Student: The target is a nucleotidyltransferase domain protein: MATLAGETLESIVALIRERLSPLAIYLFGSQAEGQAQPGSDLDIAVLGSAPYDPWALFVLAQDLVVLQESQPEVDLVDLATAPPALRARVVTQGWRVYCANRLRCDLFEIRVLKEYAYLQEERRPILEDIQRRGRIYG

The starting minibinder is: MSEEEIERRERRKAVAFRAAEIVWRRNRDYFSIDREEFIEQFLEAFDESEDIIEAAADLLEELLNQ

Predicted structure:
């Protein structure tokens, strides 16, 4: 089966909660967009109160591979350190499969949207000028 | 007010409206007010503070504590 079964998803969420105690867990990419095929990576994003130890994320990602019969590659992203565009993609197109506190999760999503939109606003005159002159700052 | 300032305000109000729509979609089953009333209150809070996060936090705390 190319897509994530509900029982497997529950096991994935449970292991992430045990290891990371996150505020939120998202599926994103092909699994969240209904485009998963055999061999598709499993893209998971997590949010904690602080950035996670990259080694802990790496080890957990490998453990998540073995939970799944097809053993797809698992990409485990820390939203606390992810680039603004990736955070925006996750919150707008991803599936929030776990949320420890509704208020805090909703505020995080709003903050991500604001920050990305305002960043694009700040860059608007710079991008237009670059198209004419090739300058970059800010 | 300059043309750039007017355009920036319009873009930021559009962002606030999209934020309000996301908040409504996440929470409609928990709110006691309808969509139109919620969006009006959210945008009024944004107009007063010009801060989407502050507007969202204040209103969400009120409505979700019910």
């Amino acid at each position: 089966m190319a897509t994530l079964a509900g029982e497997t998803l529950e096991s994935i969420v449970a292991l992430i909660r045990e290891r990371l105690s996150p505020l939120a867990i998202y599926l994103f990419g092909s699994q969240a967009e209904g485009q998963a095929q055999p061999g598709s990576d499993l893209d998971i994003a997590v949010l904690g109160s602080a950035p996670y130890d990259p080694w802990a994320l790496f080890v957990l990602a490998q453990d998540l591979v073995v939970l799944q019969e097809s053993q797809p590659e698992v990409d485990l992203v820390d939203l606390a350190t992810a680039p603004p565009a990736l955070r925006a993609r996750v919150v707008t197109q991803g599936w929030r499969v776990y949320c420890a506190n509704r208020l805090r999760c909703d505020l995080f999503e709003i903050r991500v949207l604001k920050e990305y939109a305002y960043l694009q606003e700040e860059r608007r005159p710079i991008l237009e000028d670059i198209q004419r002159r090739g300058r970059i700052y800010g | 007010m300059s043309e750039e300032e007017i355009e920036r305000r319009e873009r930021r109000k559009a962002v606030a409206f999209r934020a309000a729509e996301i908040v409504w979609r996440r929470n409609r089953d928990y709110f006691s007010i309808d969509r139109e009333e919620f969006i009006e209150q959210f945008l009024e809070a944004f107009d007063e503070s010009e801060d989407i996060i502050e507007a969202a936090a204040d209103l969400l705390e009120e409505l979700l504590n019910q």

Tutor: Every structure and binding outcome here is a computed prediction, not a measurement.

Student: What happens with phenylalanine in place of the binder's Ala19 and methionine in place of its Ile52?

Tutor: Predicted affinity decreases, so the starting design remains the current lead. Both original residues rest against the target's Ile110, and Ile52 also meets target Lys114. The variant has no reliable bound arrangement. A phenyl ring may crowd a space suited to alanine, but the two mutations cannot be judged separately.

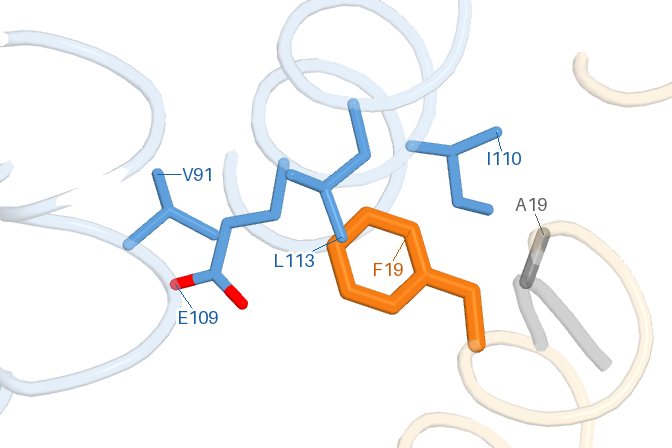
Phenylalanine in place of Ala19, with the old side chain gray, the new one orange, and target Val91, Glu109, Ile110 and Leu113 blue. Only one of the repeated predictions is pictured each time, with dashes for its possible hydrogen bonds; the discussion ignores those that don't recur across predictions.

Student: What about aspartate in place of Glu61, in the binder's third helix?

Tutor: Predicted affinity is essentially unchanged, and the mutation is not kept. Glu61 lies against the target's Leu103, whereas the shorter aspartate finds no lasting partner. Binder Ile22 also loses contact with target Leu113. Neither contact seems decisive here.

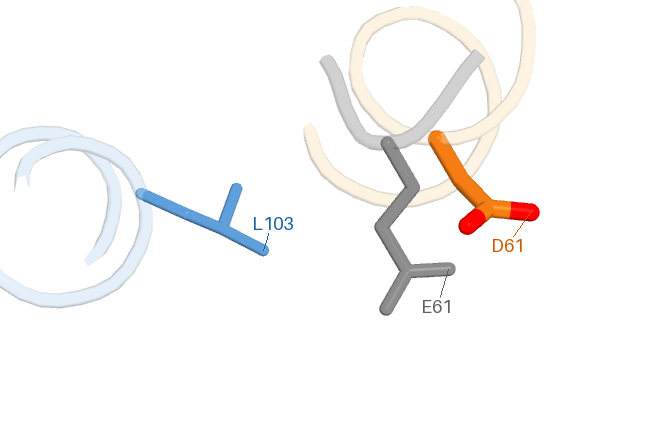
Aspartate in place of Glu61, with target Leu103.

Student: And leucine in place of the binder's Arg26, with glutamine in place of Tyr30?

Tutor: The pair is computed to be unfavorable. Arg26 forms a salt bridge with the target's Glu109 and lies along its Arg96, while Tyr30 rests on and hydrogen-bonds to target Arg102. The variant cannot be placed with confidence. Leucine cannot form that salt bridge, a plausible cost, though the glutamine may contribute.

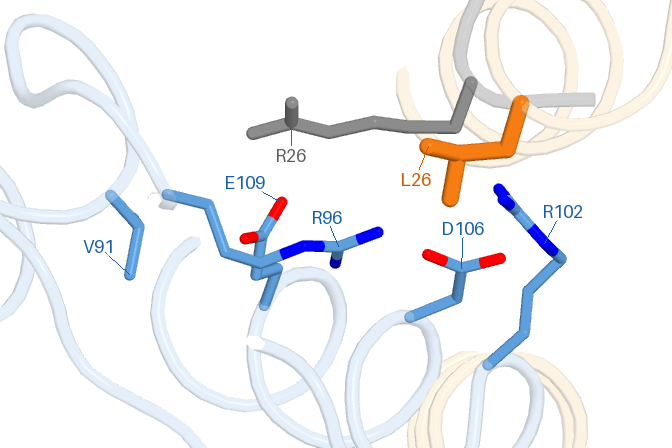
Leucine in place of Arg26, overlaid on the earlier pose, with target Arg96, Arg102 and Glu109.

Student: How does proline in place of the binder's Ile52 fare?

Tutor: Predicted affinity increases, and this variant becomes the current lead. Isoleucine contacts the target's Ile110 and Lys114, while proline only grazes Lys114. Elsewhere, binder Phe46 gains contact with target Ile110 and binder Arg26 hydrogen-bonds to the backbone of target Val91, although binder Glu61 leaves target Leu103. Proline often suits the start of a helix, so it may settle the third helix and help other residues fit.

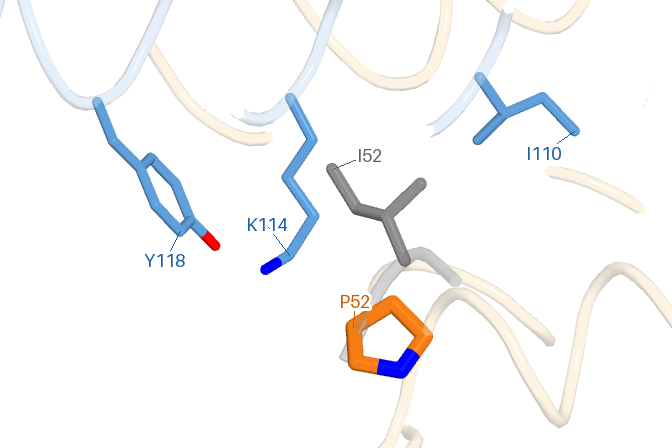
Proline in place of Ile52, with target Ile110, Lys114 and Tyr118.

Student: What does glycine in place of Ala56 do in that same binder helix?

Tutor: It is computed to be strongly unfavorable. Ala56 only brushes the target's Leu107 and Ile110, yet no dependable binding pose remains with glycine. Such light contacts hardly explain the loss. Glycine's flexibility may weaken the helix itself.

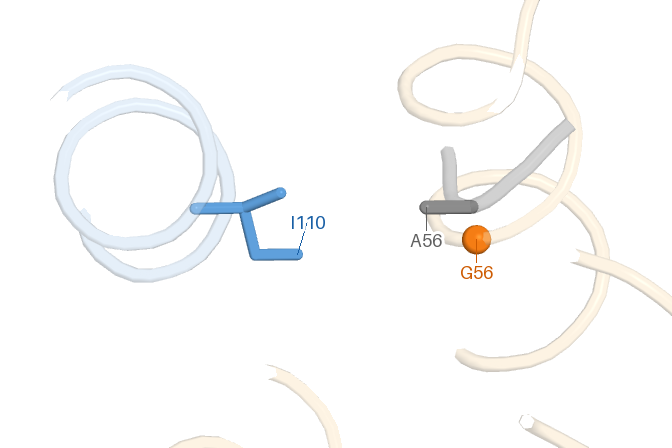
Glycine in place of Ala56, with target Ile110.

Student: And isoleucine in place of Val15, in the binder's first helix?

Tutor: Predicted affinity decreases. Valine sits against the target's Ala117, and isoleucine keeps that contact while also reaching target Leu113. The contacts alone do not account for the decline; perhaps the extra bulk fits awkwardly between the helices.

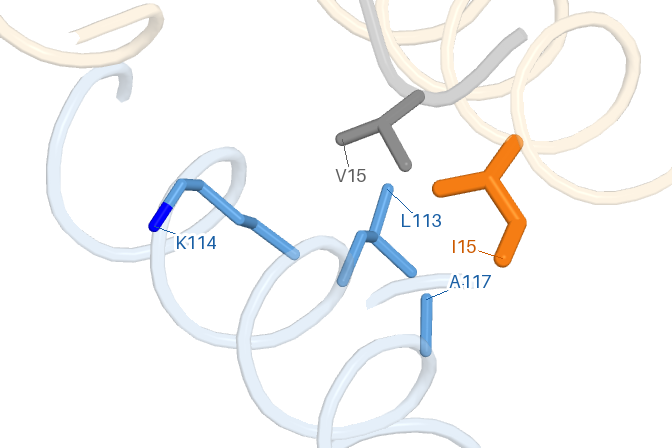
Isoleucine in place of Val15, with target Leu113, Lys114 and Ala117.

Student: Suppose the binder has glutamate in place of Arg26 and methionine in place of Leu64?

Tutor: Predicted affinity decreases sharply. In the current lead, Arg26 bonds to the target's Glu109 and Val91 backbone, and Leu64 leans on target Arg102. How the variant would sit is uncertain. Glutamate could turn attraction to Glu109 into repulsion, despite the target's positive Arg96 nearby, but methionine's share is unknown.

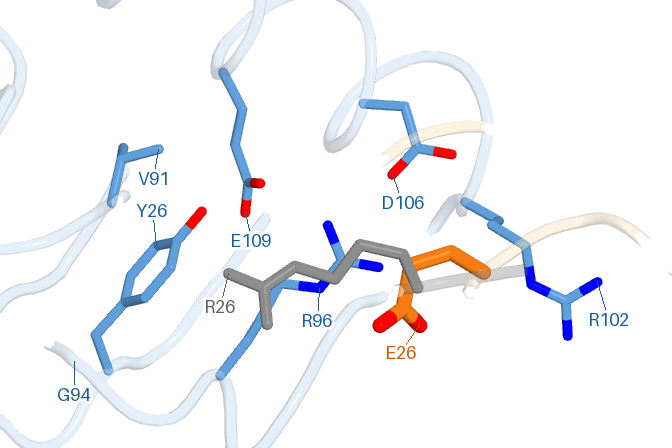
Glutamate in place of Arg26, with target Val91, Arg96, Arg102 and Glu109.

Student: What about lysine in place of Phe46, in the binder's second helix?

Tutor: That mutation is computed to be highly unfavorable. Phe46 lies against the target's Ile110 and Lys114, and no convincing complex emerges with lysine. The likely reason is that it removes a hydrophobic partner for Ile110 while bringing a positive charge close to Lys114.

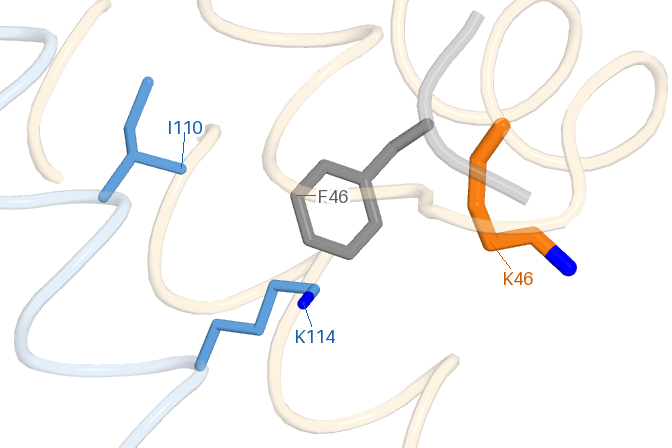
Lysine in place of Phe46, overlaid on the earlier pose, with target Ile110 and Lys114.

Student: How does the binder do with glutamate in place of Lys13 and isoleucine in place of Pro52?

Tutor: There is a large decrease in predicted affinity. Lys13 has no stable target contact, Pro52 just skims target Lys114, and the variant's placement is unresolved. Restoring isoleucine undoes the earlier gain, but the starting design has a defined pose with it. That suggests the charge reversal also hurts, perhaps by disturbing interactions within the binder.

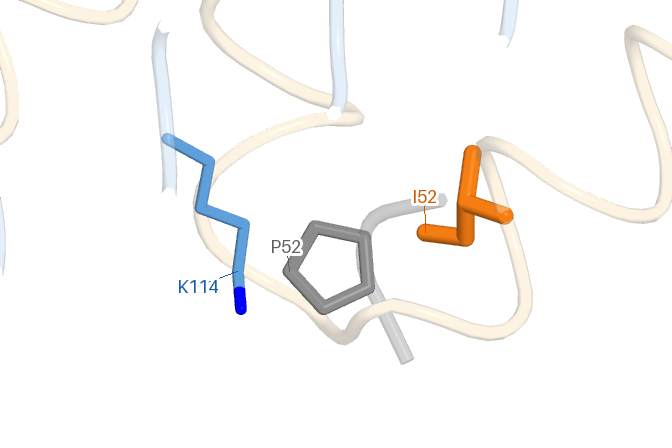
Isoleucine in place of Pro52, overlaid on the earlier pose, with target Lys114.

Student: And aspartate in place of Tyr30, in the loop after the binder's first helix?

Tutor: This is computed to be unfavorable. Tyrosine's packing and hydrogen bond with the target's Arg102 give way to a salt bridge, while binder Arg11 loses its own bridge to target Glu121. Binder Arg26 gains packing against target Glu109. An exposed charge pair may not repay the lost nonpolar contact along Arg102.

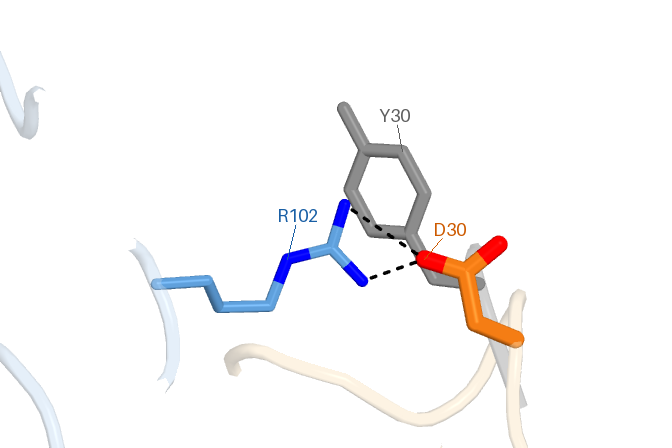
Aspartate in place of Tyr30, with target Arg102.

Student: What follows from lysine in place of the binder's Arg26 and tyrosine in place of its Phe42?

Tutor: Predicted affinity decreases greatly, although both mutations look conservative. Arg26 links the target's Glu109 and Val91 backbone, Phe42 touches target Ile110, and the variant lacks a trustworthy pose. Lysine keeps the charge but not arginine's branched hydrogen-bonding group, and tyrosine may push a hydroxyl into nonpolar surroundings. Either could be responsible.

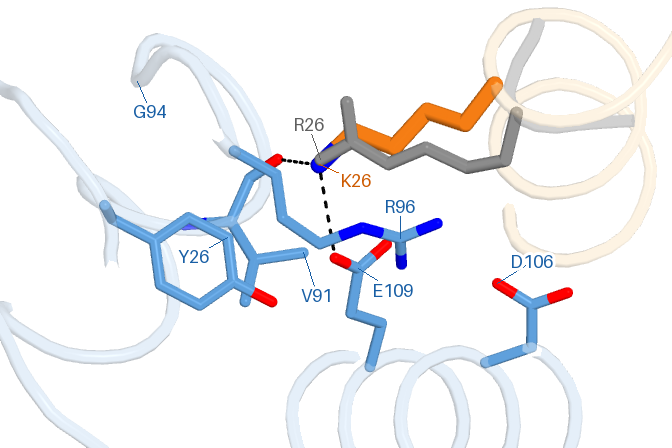
Lysine in place of Arg26, with target Val91, Arg96 and Glu109.

Student: What about lysine in place of Ile22 and isoleucine in place of Ala57 on the binder?

Tutor: Together they are computed to be very unfavorable. Ile22 nestles among the target's Val91, Thr92 and Leu113, and Ala57 meets target Leu107. No clear docking arrangement is found for the variant. A charge in a largely nonpolar patch, or crowding where alanine fits, could explain it.

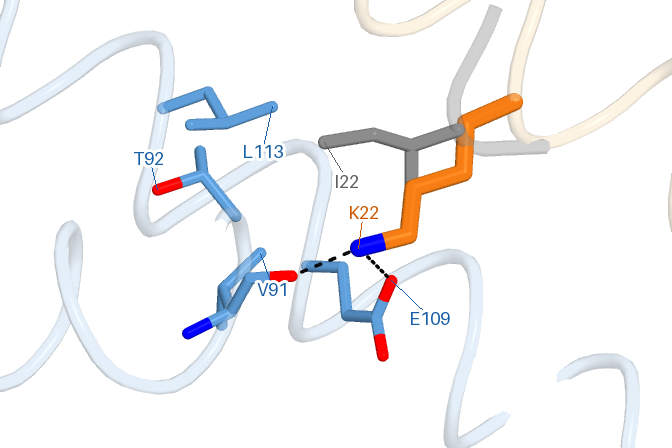
Lysine in place of Ile22, with target Val91, Thr92, Glu109 and Leu113.

Student: And valine in place of the binder's Tyr30, with phenylalanine in place of Leu64?

Tutor: Predicted affinity increases greatly, and both mutations join Pro52 in the current lead. Valine gives up the hydrogen bond to the target's Arg102 but, unlike aspartate, still packs against it. Phenylalanine keeps leucine's contact with Arg102 and adds target Leu103, which binder Glu61 also touches again. Broader nonpolar coverage of this patch may be the benefit, though neither mutation can take the credit alone.

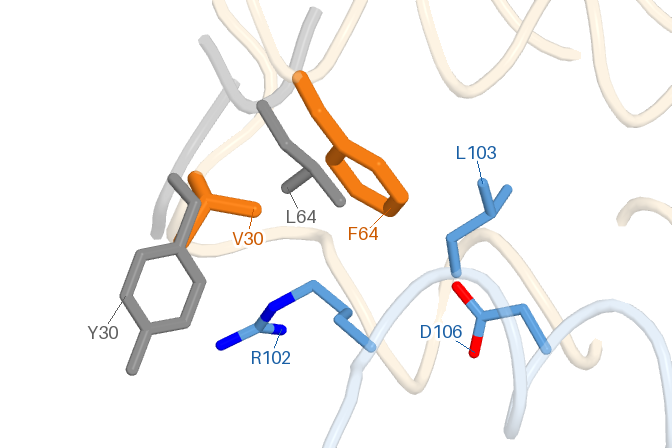
Phenylalanine in place of Leu64 and valine in place of Tyr30, with target Arg102, Leu103 and Asp106.

Student: How about glutamine in place of Arg18 and leucine in place of Ile22, in the binder's first helix?

Tutor: The pair is computed to be favorable and is carried into the current lead. Position 18 shifts from the target's Thr92 to its Leu113, and position 22 moves from target Val91, Thr92 and Leu113 to Glu109. Binder Ala19 gains contact with target Ile110, while binder Arg11 stops packing against target Arg124. The first helix may sit better along the target's helix, but the individual contributions are unresolved.

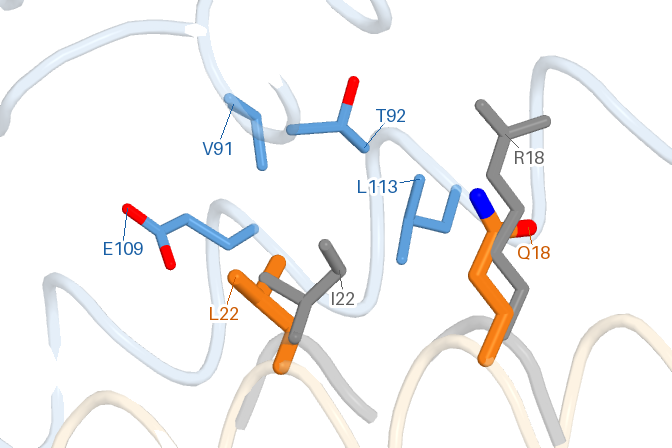
Leucine in place of Ile22 and glutamine in place of Arg18, with target Val91, Thr92, Glu109 and Leu113.

Student: What happens with threonine in place of the binder's Arg12 and phenylalanine in place of its Arg26?

Tutor: Predicted affinity decreases steeply. Threonine loses the salt bridge to the target's Glu121, and binder Arg8 leaves that residue too. Phenylalanine still lies against target Arg96, but the bridge to target Glu109 and the hydrogen bonds to target Val91 and Arg102 disappear. Some new packing elsewhere, such as binder Leu22 against target Leu113, apparently cannot replace these polar links.

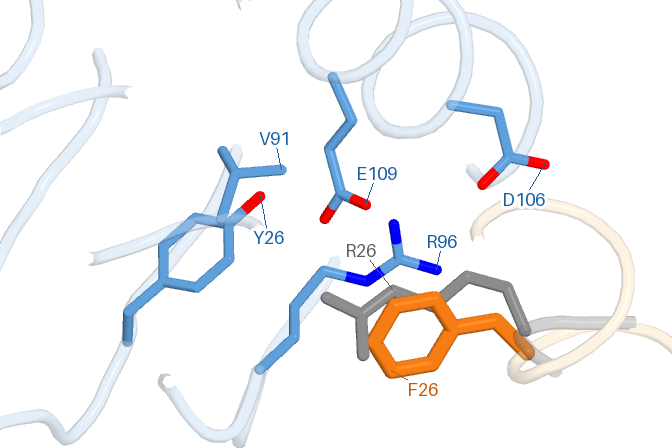
Phenylalanine in place of Arg26, with target Val91, Arg96 and Glu109.

Student: And valine in place of Ile53 with threonine in place of Glu61, in the binder's third helix?

Tutor: Predicted affinity holds about level, so the current lead stays. Ile53 contacts the target's Ile110, Arg111 and Lys114, while valine retains only Arg111. Threonine, like glutamate, scarcely reaches target Leu103, and binder Arg25 loses its hydrogen bond to the backbone of target Thr92. These positions seem to tolerate some trimming.

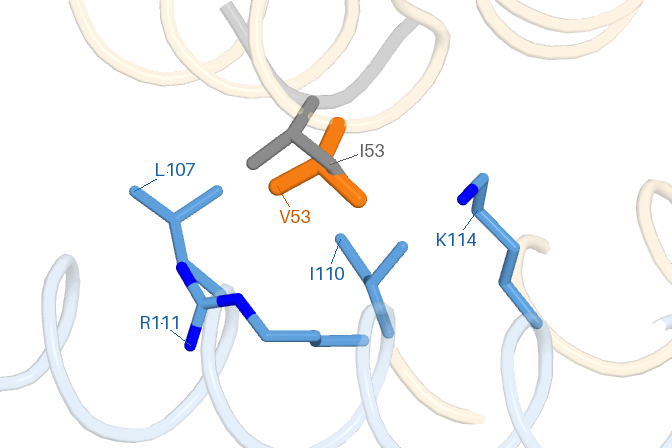
Valine in place of Ile53, with target Leu107, Ile110, Arg111 and Lys114.

Student: Which design comes out best overall?

Tutor: The one carrying Gln18, Leu22, Val30, Pro52 and Phe64. Its predicted affinity is far above the starting design's, and its interface is modelled with confidence.

Its sequence is: MSEEEIERRERRKAVAFQAAELVWRRNRDVFSIDREEFIEQFLEAFDESEDPIEAAADLLEELFNQ

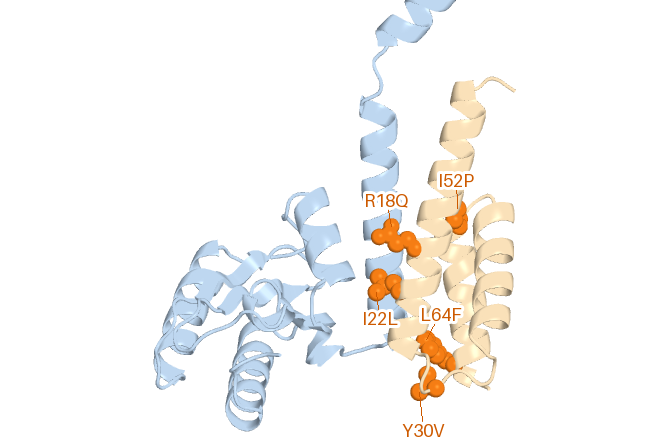
The whole final complex, with the target pale blue, the binder pale orange, and side chains that differ from the start as orange spheres.

Student: So what does this target want from a binder?

Tutor: The predictions favor a hydrophobic center flanked by salt bridges. Binder Ala19, Val23, Phe42, Phe46 and Ile53 surround the target's Ile110, while binder Arg12 and Arg26 pair with target Glu121 and Glu109. Every variant replacing Arg26 fares worse, though each carries another mutation too.

They also favor nonpolar side chains against the target's Arg102 and Leu103, supplied by binder Val30, Leu60 and Phe64. Proline suits binder position 52, and Gln18 with Leu22 suits the stretch facing target Leu113 and Glu109.

On the binder, the predictions argue against glycine at 56, lysine at 46, aspartate at 30 and extra bulk at 15. Paired mutations also cast doubt on enlarging Ala19 or Ala57, placing a charge at 22, or reversing the charge of Lys13.